Nanobody mutants against the toxin RelE

The target is the addiction module toxin RelE from Actinomycetes: MVTRKLKPAKVLQLARKAAREHGASIEEDPARGKGSHRLFHVRDRETGDHLASFTLTGHQRELSWMVLRSIETQLASIFGEKWMEEK

The starting nanobody, numbered sequentially along its chain, is: QVQLQESGGGLVQAGDSLRLSCAASGRTSDFRSMGWFRQAPGKEREFVAGIRLINGGTHYADFVKGRFTISRDNVKNTVYLQMNSLKPEDTAVYYCAAGRLISLRLKVETIDYWGQGTQVTVSS

Backbone model:
Amino acid sequence: MVTRKLKPAKVLQLARKAAREHGASIEEDPARGKGSHRLFHVRDRETGDHLASFTLTGHQRELSWMVLRSIETQLASIFGEKWMEEK
Amino acid sequence: QVQLQESGGGLVQAGDSLRLSCAASGRTSDFRSMGWFRQAPGKEREFVAGIRLINGGTHYADFVKGRFTISRDNVKNTVYLQMNSLKPEDTAVYYCAAGRLISLRLKVETIDYWGQGTQVTVSS
Repeated sequence: MVTRKLKPAKVLQLARKAAREHGASIEEDPARGKGSHRLFHVRDRETGDHLASFTLTGHQRELSWMVLRSIETQLASIFGEKWMEEK
Repeated sequence: QVQLQESGGGLVQAGDSLRLSCAASGRTSDFRSMGWFRQAPGKEREFVAGIRLINGGTHYADFVKGRFTISRDNVKNTVYLQMNSLKPEDTAVYYCAAGRLISLRLKVETIDYWGQGTQVTVSS
């Protein structure tokens, strides 16, 4: 479980690391982002199949615990429950 | 410890069907994919079929598309390979495979767990 506040850029860094470990990729969808929110898709790296989507704000401030827990939970079926924790 | 146990192999005639099963036991929470590989005498182990555990997506090697179907039992951590229209060239030891990768194009070098294999022999 996430144990400290993280900035959007760090969340994306951790997500990309987890994606590589599981044979997935992360693709930003700039056409479907809204306002300051950026939309990302998690895909099977080999087939391109869509697995999940999530959003991050474009700001540099730390995300709230509620937002962090939501993203962590949303992607846990792909990345494992502790993917936001540094090793 | 993780164990994968195959069953359902045997000797059949060309044109027959077989259903292989692979039961997974132990610590399986890390599995993201399962699949089947096969190895004929003197040949390298090759991919047959894979299934993504989170959504049931499937992928097949080109040589088996249309004849084999991979499926899973959502309750029992068991995957199946239904093999129809068997040919003598399908003769091989069939291995269950499982791993942490979500990708359906499973490769021998990326598999975390193997079963011990079940022999399928198809006579002409």

All structures and outcomes here are computed predictions, and none comes from an experiment.

1. What do I102V and L104T in CDR3 do to the starting nanobody? The mutant is superior by the score and becomes the parent, the design that further mutations build on. V102 keeps isoleucine's backbone hydrogen bond to target H22 and its packing against target A24 and L51, and adds contact with target D44. T104 preserves a backbone hydrogen bond to D44, while binder K107 gains a salt bridge to target E46. Smaller side chains may let the loop settle better, but neither mutation can be credited alone.

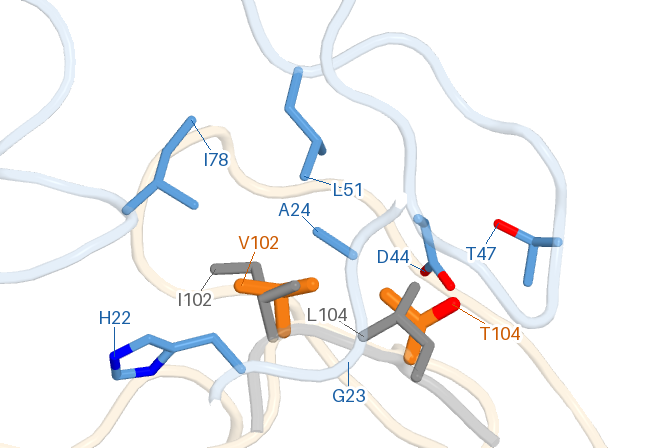
I102V and L104T near target H22, A24, D44 and L51, with old side chains gray, new ones orange and target residues blue. Throughout, dashed lines are the polar contacts of just the one model drawn; the discussion ignores those that don't recur across predictions.

2. How does N55L in CDR2 fare together with V102Y in CDR3? This pair is far inferior by the score, and no reliable complex is predicted. N55 only grazes target H50 and L51 in the parent, whereas V102 nestles against target A24, D44 and L51. A tyrosine ring may be too large there, though N55L could also contribute.

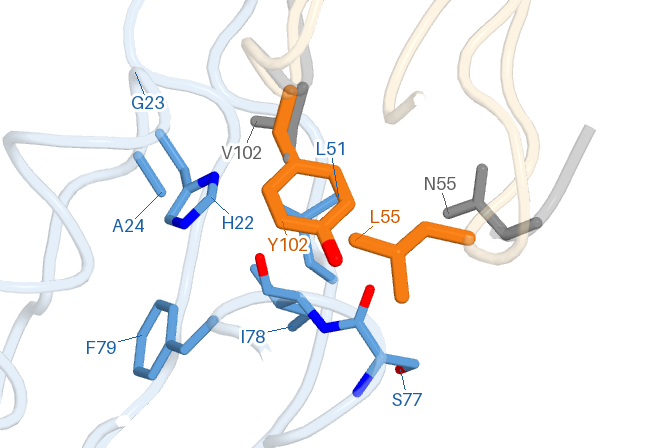
V102Y and N55L laid onto the parent's pose, near target H22, A24 and L51.

3. What about R32E in CDR1 with V102L? By the score, the mutant is greatly inferior, and its placement on the target is uncertain. The parent's R32 hydrogen-bonds to the backbone of target S77 and I78, at the end of a helix. Glutamate reverses the charge and cannot donate such bonds, while leucine changes the shape resting against target A24 and L51. Either could be responsible.

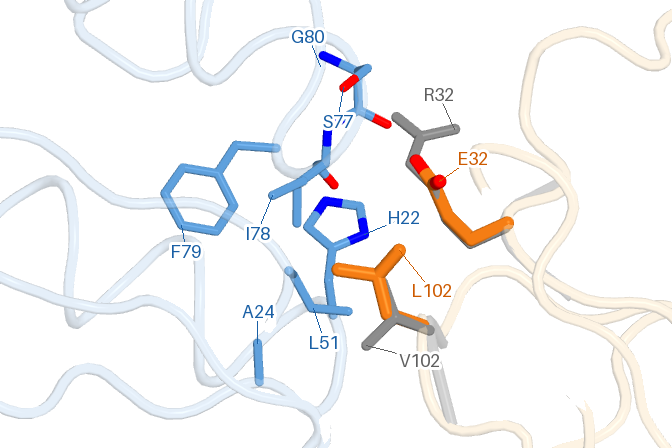
V102L and R32E laid onto the parent's pose, near target H22, L51, S77 and I78.

4. What happens with S103D alone in CDR3? The result is far inferior by the score, with no dependable binding pose. The parent's serine lies against target E46, close to target D44. A larger, charged side chain probably fits poorly in the space that this small, neutral one occupies.

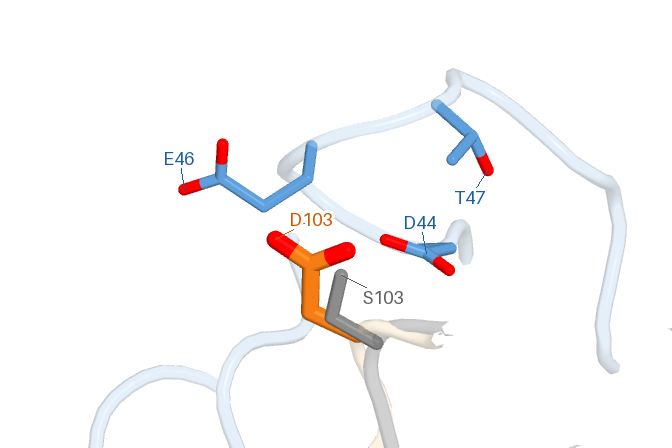
S103D laid onto the parent's pose, beside target D44, E46 and T47.

5. Does K107S in CDR3 change anything? The mutant is about level by the score, so the parent stays. Serine makes no consistent contact in place of lysine's salt bridge to target E46, and binder R100 also loses its backbone hydrogen bond to target H22. Neither interaction appears essential here.

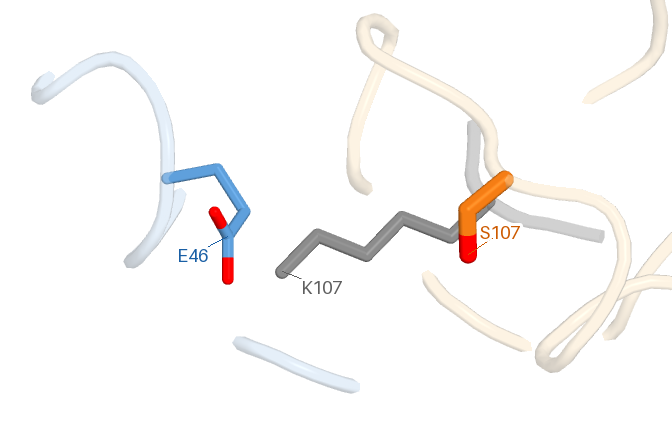
K107S beside target E46.

6. How do I54F in CDR2 and R100S in CDR3 compare with the parent? Together they are superior by the score, and both are carried forward. Isoleucine packs against target S77 and I78, and phenylalanine extends that contact to target L51, plausibly covering more of the hydrophobic patch. Position 100 bonds to target H22 through its backbone, which serine does too. Binder R52 loses some packing against target D44. This mutant does not separate the effects of its two mutations.

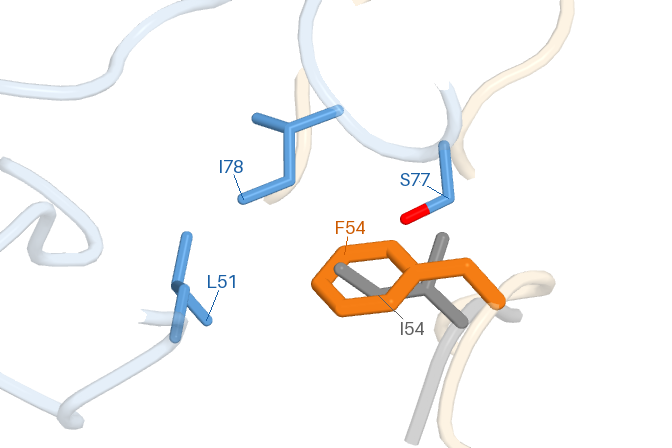
I54F beside target L51, S77 and I78.

7. What comes of combining R32P with S103G? The combination is much inferior by the score and has no trustworthy pose. R32 rests on target H22 and I78 and hydrogen-bonds to the backbone of target S77 and I78, bonds that proline cannot supply. S103 only brushes target D44 and E46 in this parent, but glycine could loosen CDR3. The cost may come from either site.

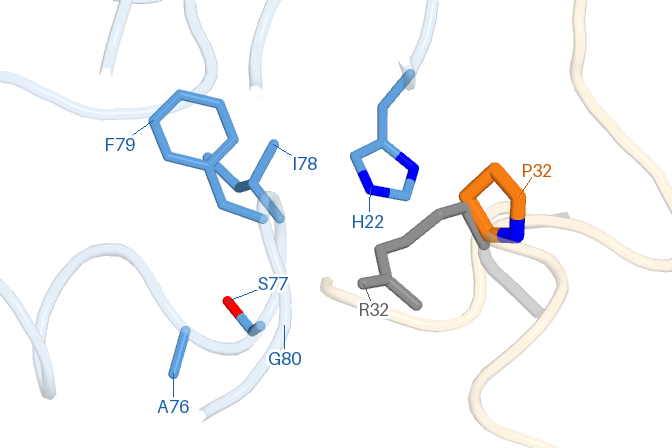
R32P laid onto the parent's pose, near target H22, S77 and I78.

8. And the neighboring CDR3 mutations S103T and T104E? They are far inferior by the score, leaving the docking unresolved. Both original residues make only faint contact with target D44, and S103 also skims target E46, so lost contacts explain little. Threonine's extra methyl may crowd the loop, or glutamate may be repelled by the acidic surface.

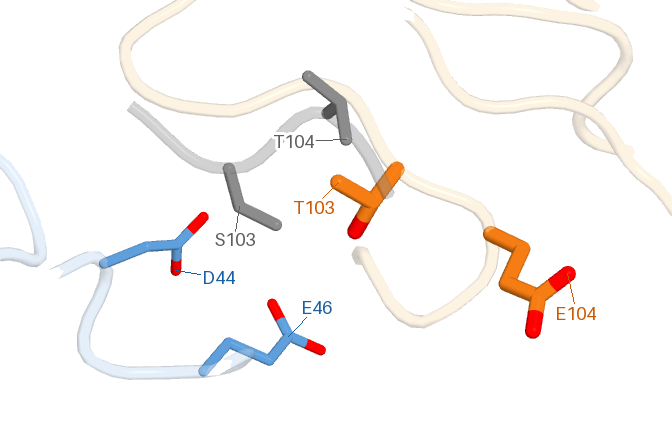
S103T and T104E laid onto the parent's pose, beside target D44 and E46.

9. How does S103T do when paired with V102A? This mutant is inferior by the score, by a wide margin, and no convincing complex forms in the model. V102 packs against target L51 and shares a backbone hydrogen bond with target H22. Alanine could still make that bond but offers less hydrophobic surface, while threonine adds bulk near target D44 and E46. Their effects cannot be told apart.

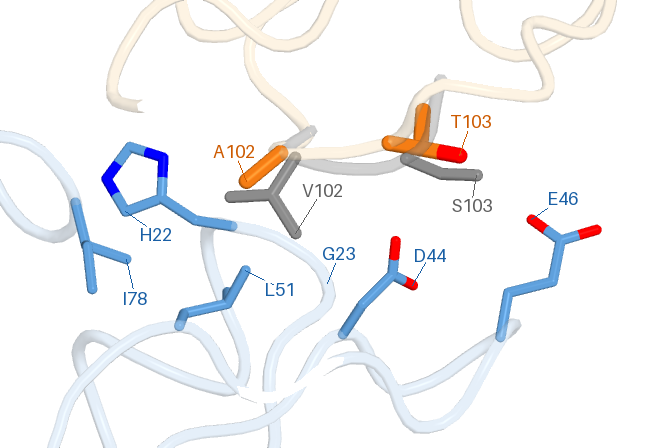
V102A and S103T laid onto the parent's pose, near target H22, D44, E46 and L51.

10. What is the effect of R32F with F54D? By the score it is far inferior, and the nanobody finds no settled position. Phenylalanine at 32 cannot reproduce arginine's hydrogen bonds to the backbone of target S77 and I78. Aspartate at 54 puts a charge where a ring covers target L51, S77 and I78. Both are plausible causes.

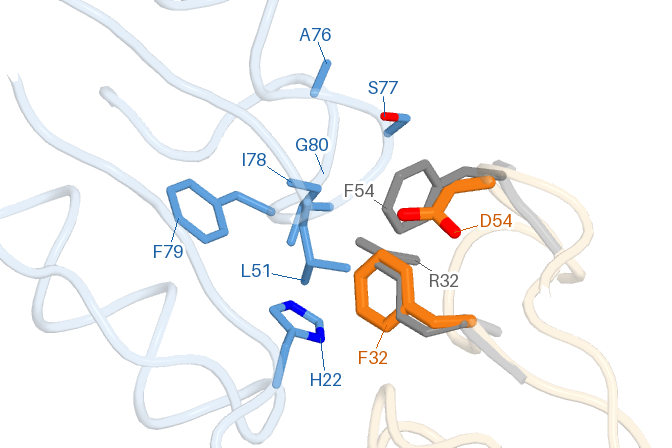
R32F and F54D laid onto the parent's pose, near target H22, L51, S77 and I78.

11. Where do R52K in CDR2 and L101F in CDR3 lead? The mutant is greatly inferior by the score, without a credible pose. R52 forms salt bridges to target D44 and D49 and lies against target L51. Lysine keeps the charge but lacks the broad guanidinium group that may be needed to span both acids. Phenylalanine also adds bulk where L101 touches target H22, so the cause remains open.

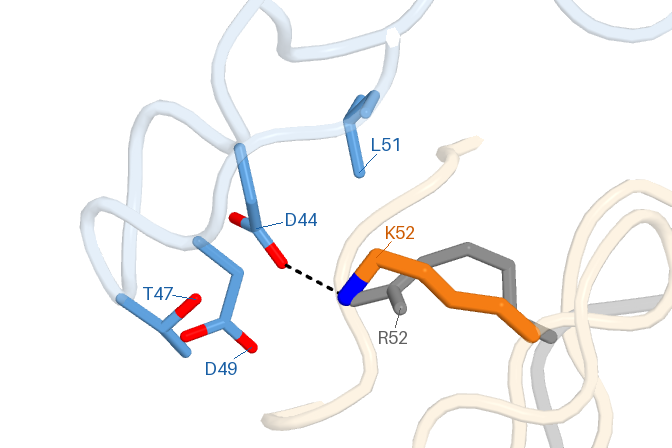
R52K near target D44, T47, D49 and L51.

12. What does L101S do by itself? It is superior by the score and becomes part of the parent. Leucine packs against target H22, while serine makes only glancing contact with target H22 and G23. Binder V102 now reaches target I78 and binder R105 meets target E46, although binder R32 stops packing on I78. A small side chain at 101 may let the rest of CDR3 sit more favorably.

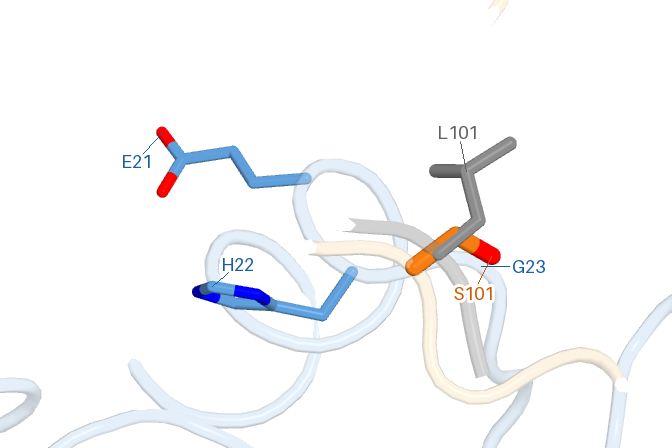
L101S beside target E21, H22 and G23.

13. How does R52F perform? The mutant is far inferior by the score. Phenylalanine still packs against target L51, but the salt bridges to target D44 and D49 disappear. Binder F54 also loses its packing on target L51 and I78, and new contacts from binder V102 to target H22 and A24 do not compensate. Arginine's pairing with the two acids therefore seems central, beyond simply covering L51.

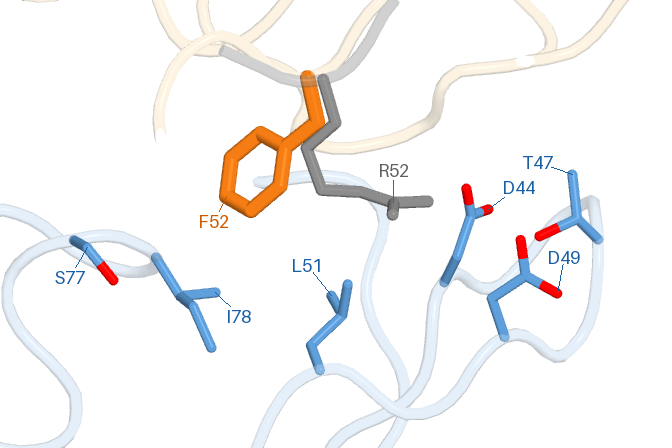
R52F near target D44, D49, L51 and I78.

14. What if S100R returns arginine to CDR3? The two designs are roughly equal by the score, and serine is retained. Either residue hydrogen-bonds to target H22 through its backbone, so the side chain seems to matter little. This suggests that I54F supplies the gain in mutant 6, although the parent has since acquired L101S.

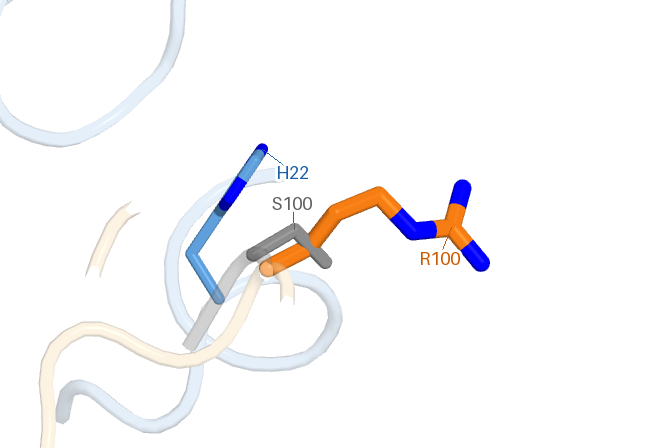
S100R beside target H22.

15. How does the CDR3 mutation S103K turn out? It is much inferior by the score, and no pose is reliably predicted. In this parent, S103 hydrogen-bonds to target D44 and packs against target E46. Lysine would complement their charge, yet it fares poorly just as aspartate does, which points to limited room or a need for serine's short hydroxyl side chain.

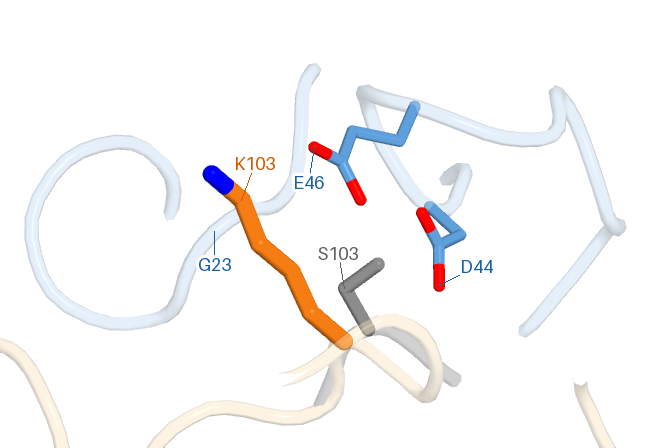
S103K laid onto the parent's pose, near target G23, D44 and E46.

16. What follows from N55D in CDR2? The mutant is essentially unchanged by the score and is not kept. Asparagine and aspartate are similar in size, and each merely grazes target L51. The added charge presumably lies too far toward the edge of the interface to matter.

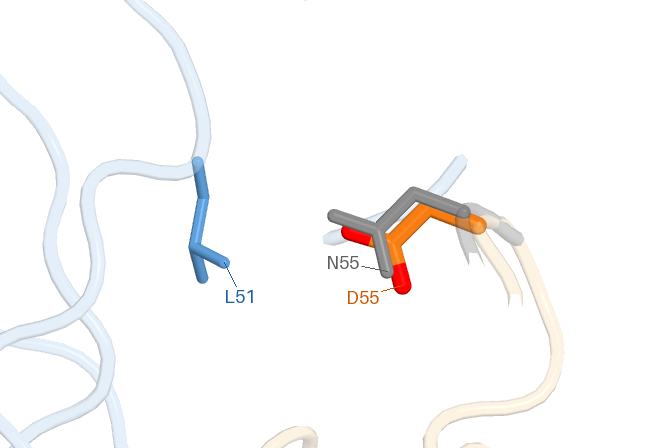
N55D beside target L51.

17. What about F54V together with V102L? The pair is far inferior by the score, with no well-defined complex. The parent's F54 and V102 both pack against target L51 and I78, and F54 also covers target S77. Shrinking one and lengthening the other may spoil their joint fit, but neither mutation is tested alone.

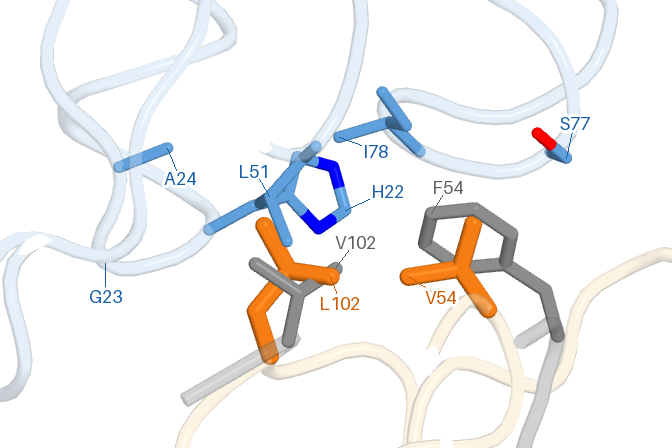
V102L and F54V laid onto the parent's pose, near target H22, L51, S77 and I78.

The best design overall is mutant 12, which carries I54F, R100S, L101S, I102V and L104T. It is far superior to the start by the score, and its interface is predicted with confidence.

Its sequence is: QVQLQESGGGLVQAGDSLRLSCAASGRTSDFRSMGWFRQAPGKEREFVAGIRLFNGGTHYADFVKGRFTISRDNVKNTVYLQMNSLKPEDTAVYYCAAGSSVSTRLKVETIDYWGQGTQVTVSS

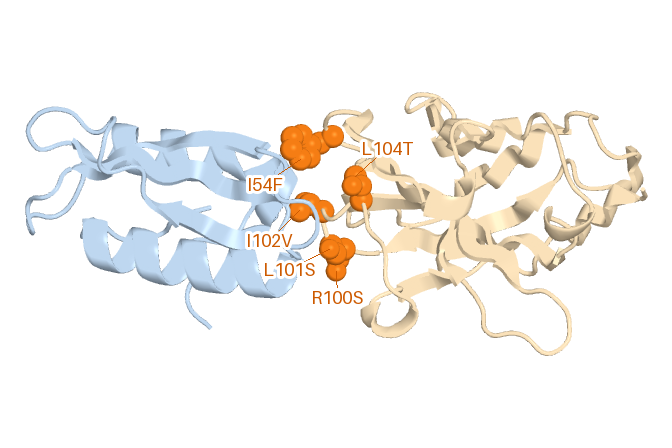
The final complex, with the target pale blue, the binder pale orange and side chains that differ from the start as orange spheres.

What does this target want from a binder? The predictions favor arginine at binder position 52, bridging target D44 and D49, and a hydrophobic pair, F54 and V102, over target L51 and I78. Binder R32 hydrogen-bonds to the backbone of target S77. Every mutant that replaces R32 or V102 is inferior, though each carries a second mutation.

In CDR3, the predictions favor small side chains and backbone hydrogen bonds: S100 and V102 bond to target H22, and T104 to target D44. Serine suits position 101, and also 103, where it bonds to D44. At the margins, binder H59 touches target T47, and binder R105 and K107 engage target E46. Positions 55, 100 and 107 tolerate N55D, S100R and K107S. The changes to avoid most clearly are a hydrophobic replacement for R52 and a larger, charged residue of either sign at 103.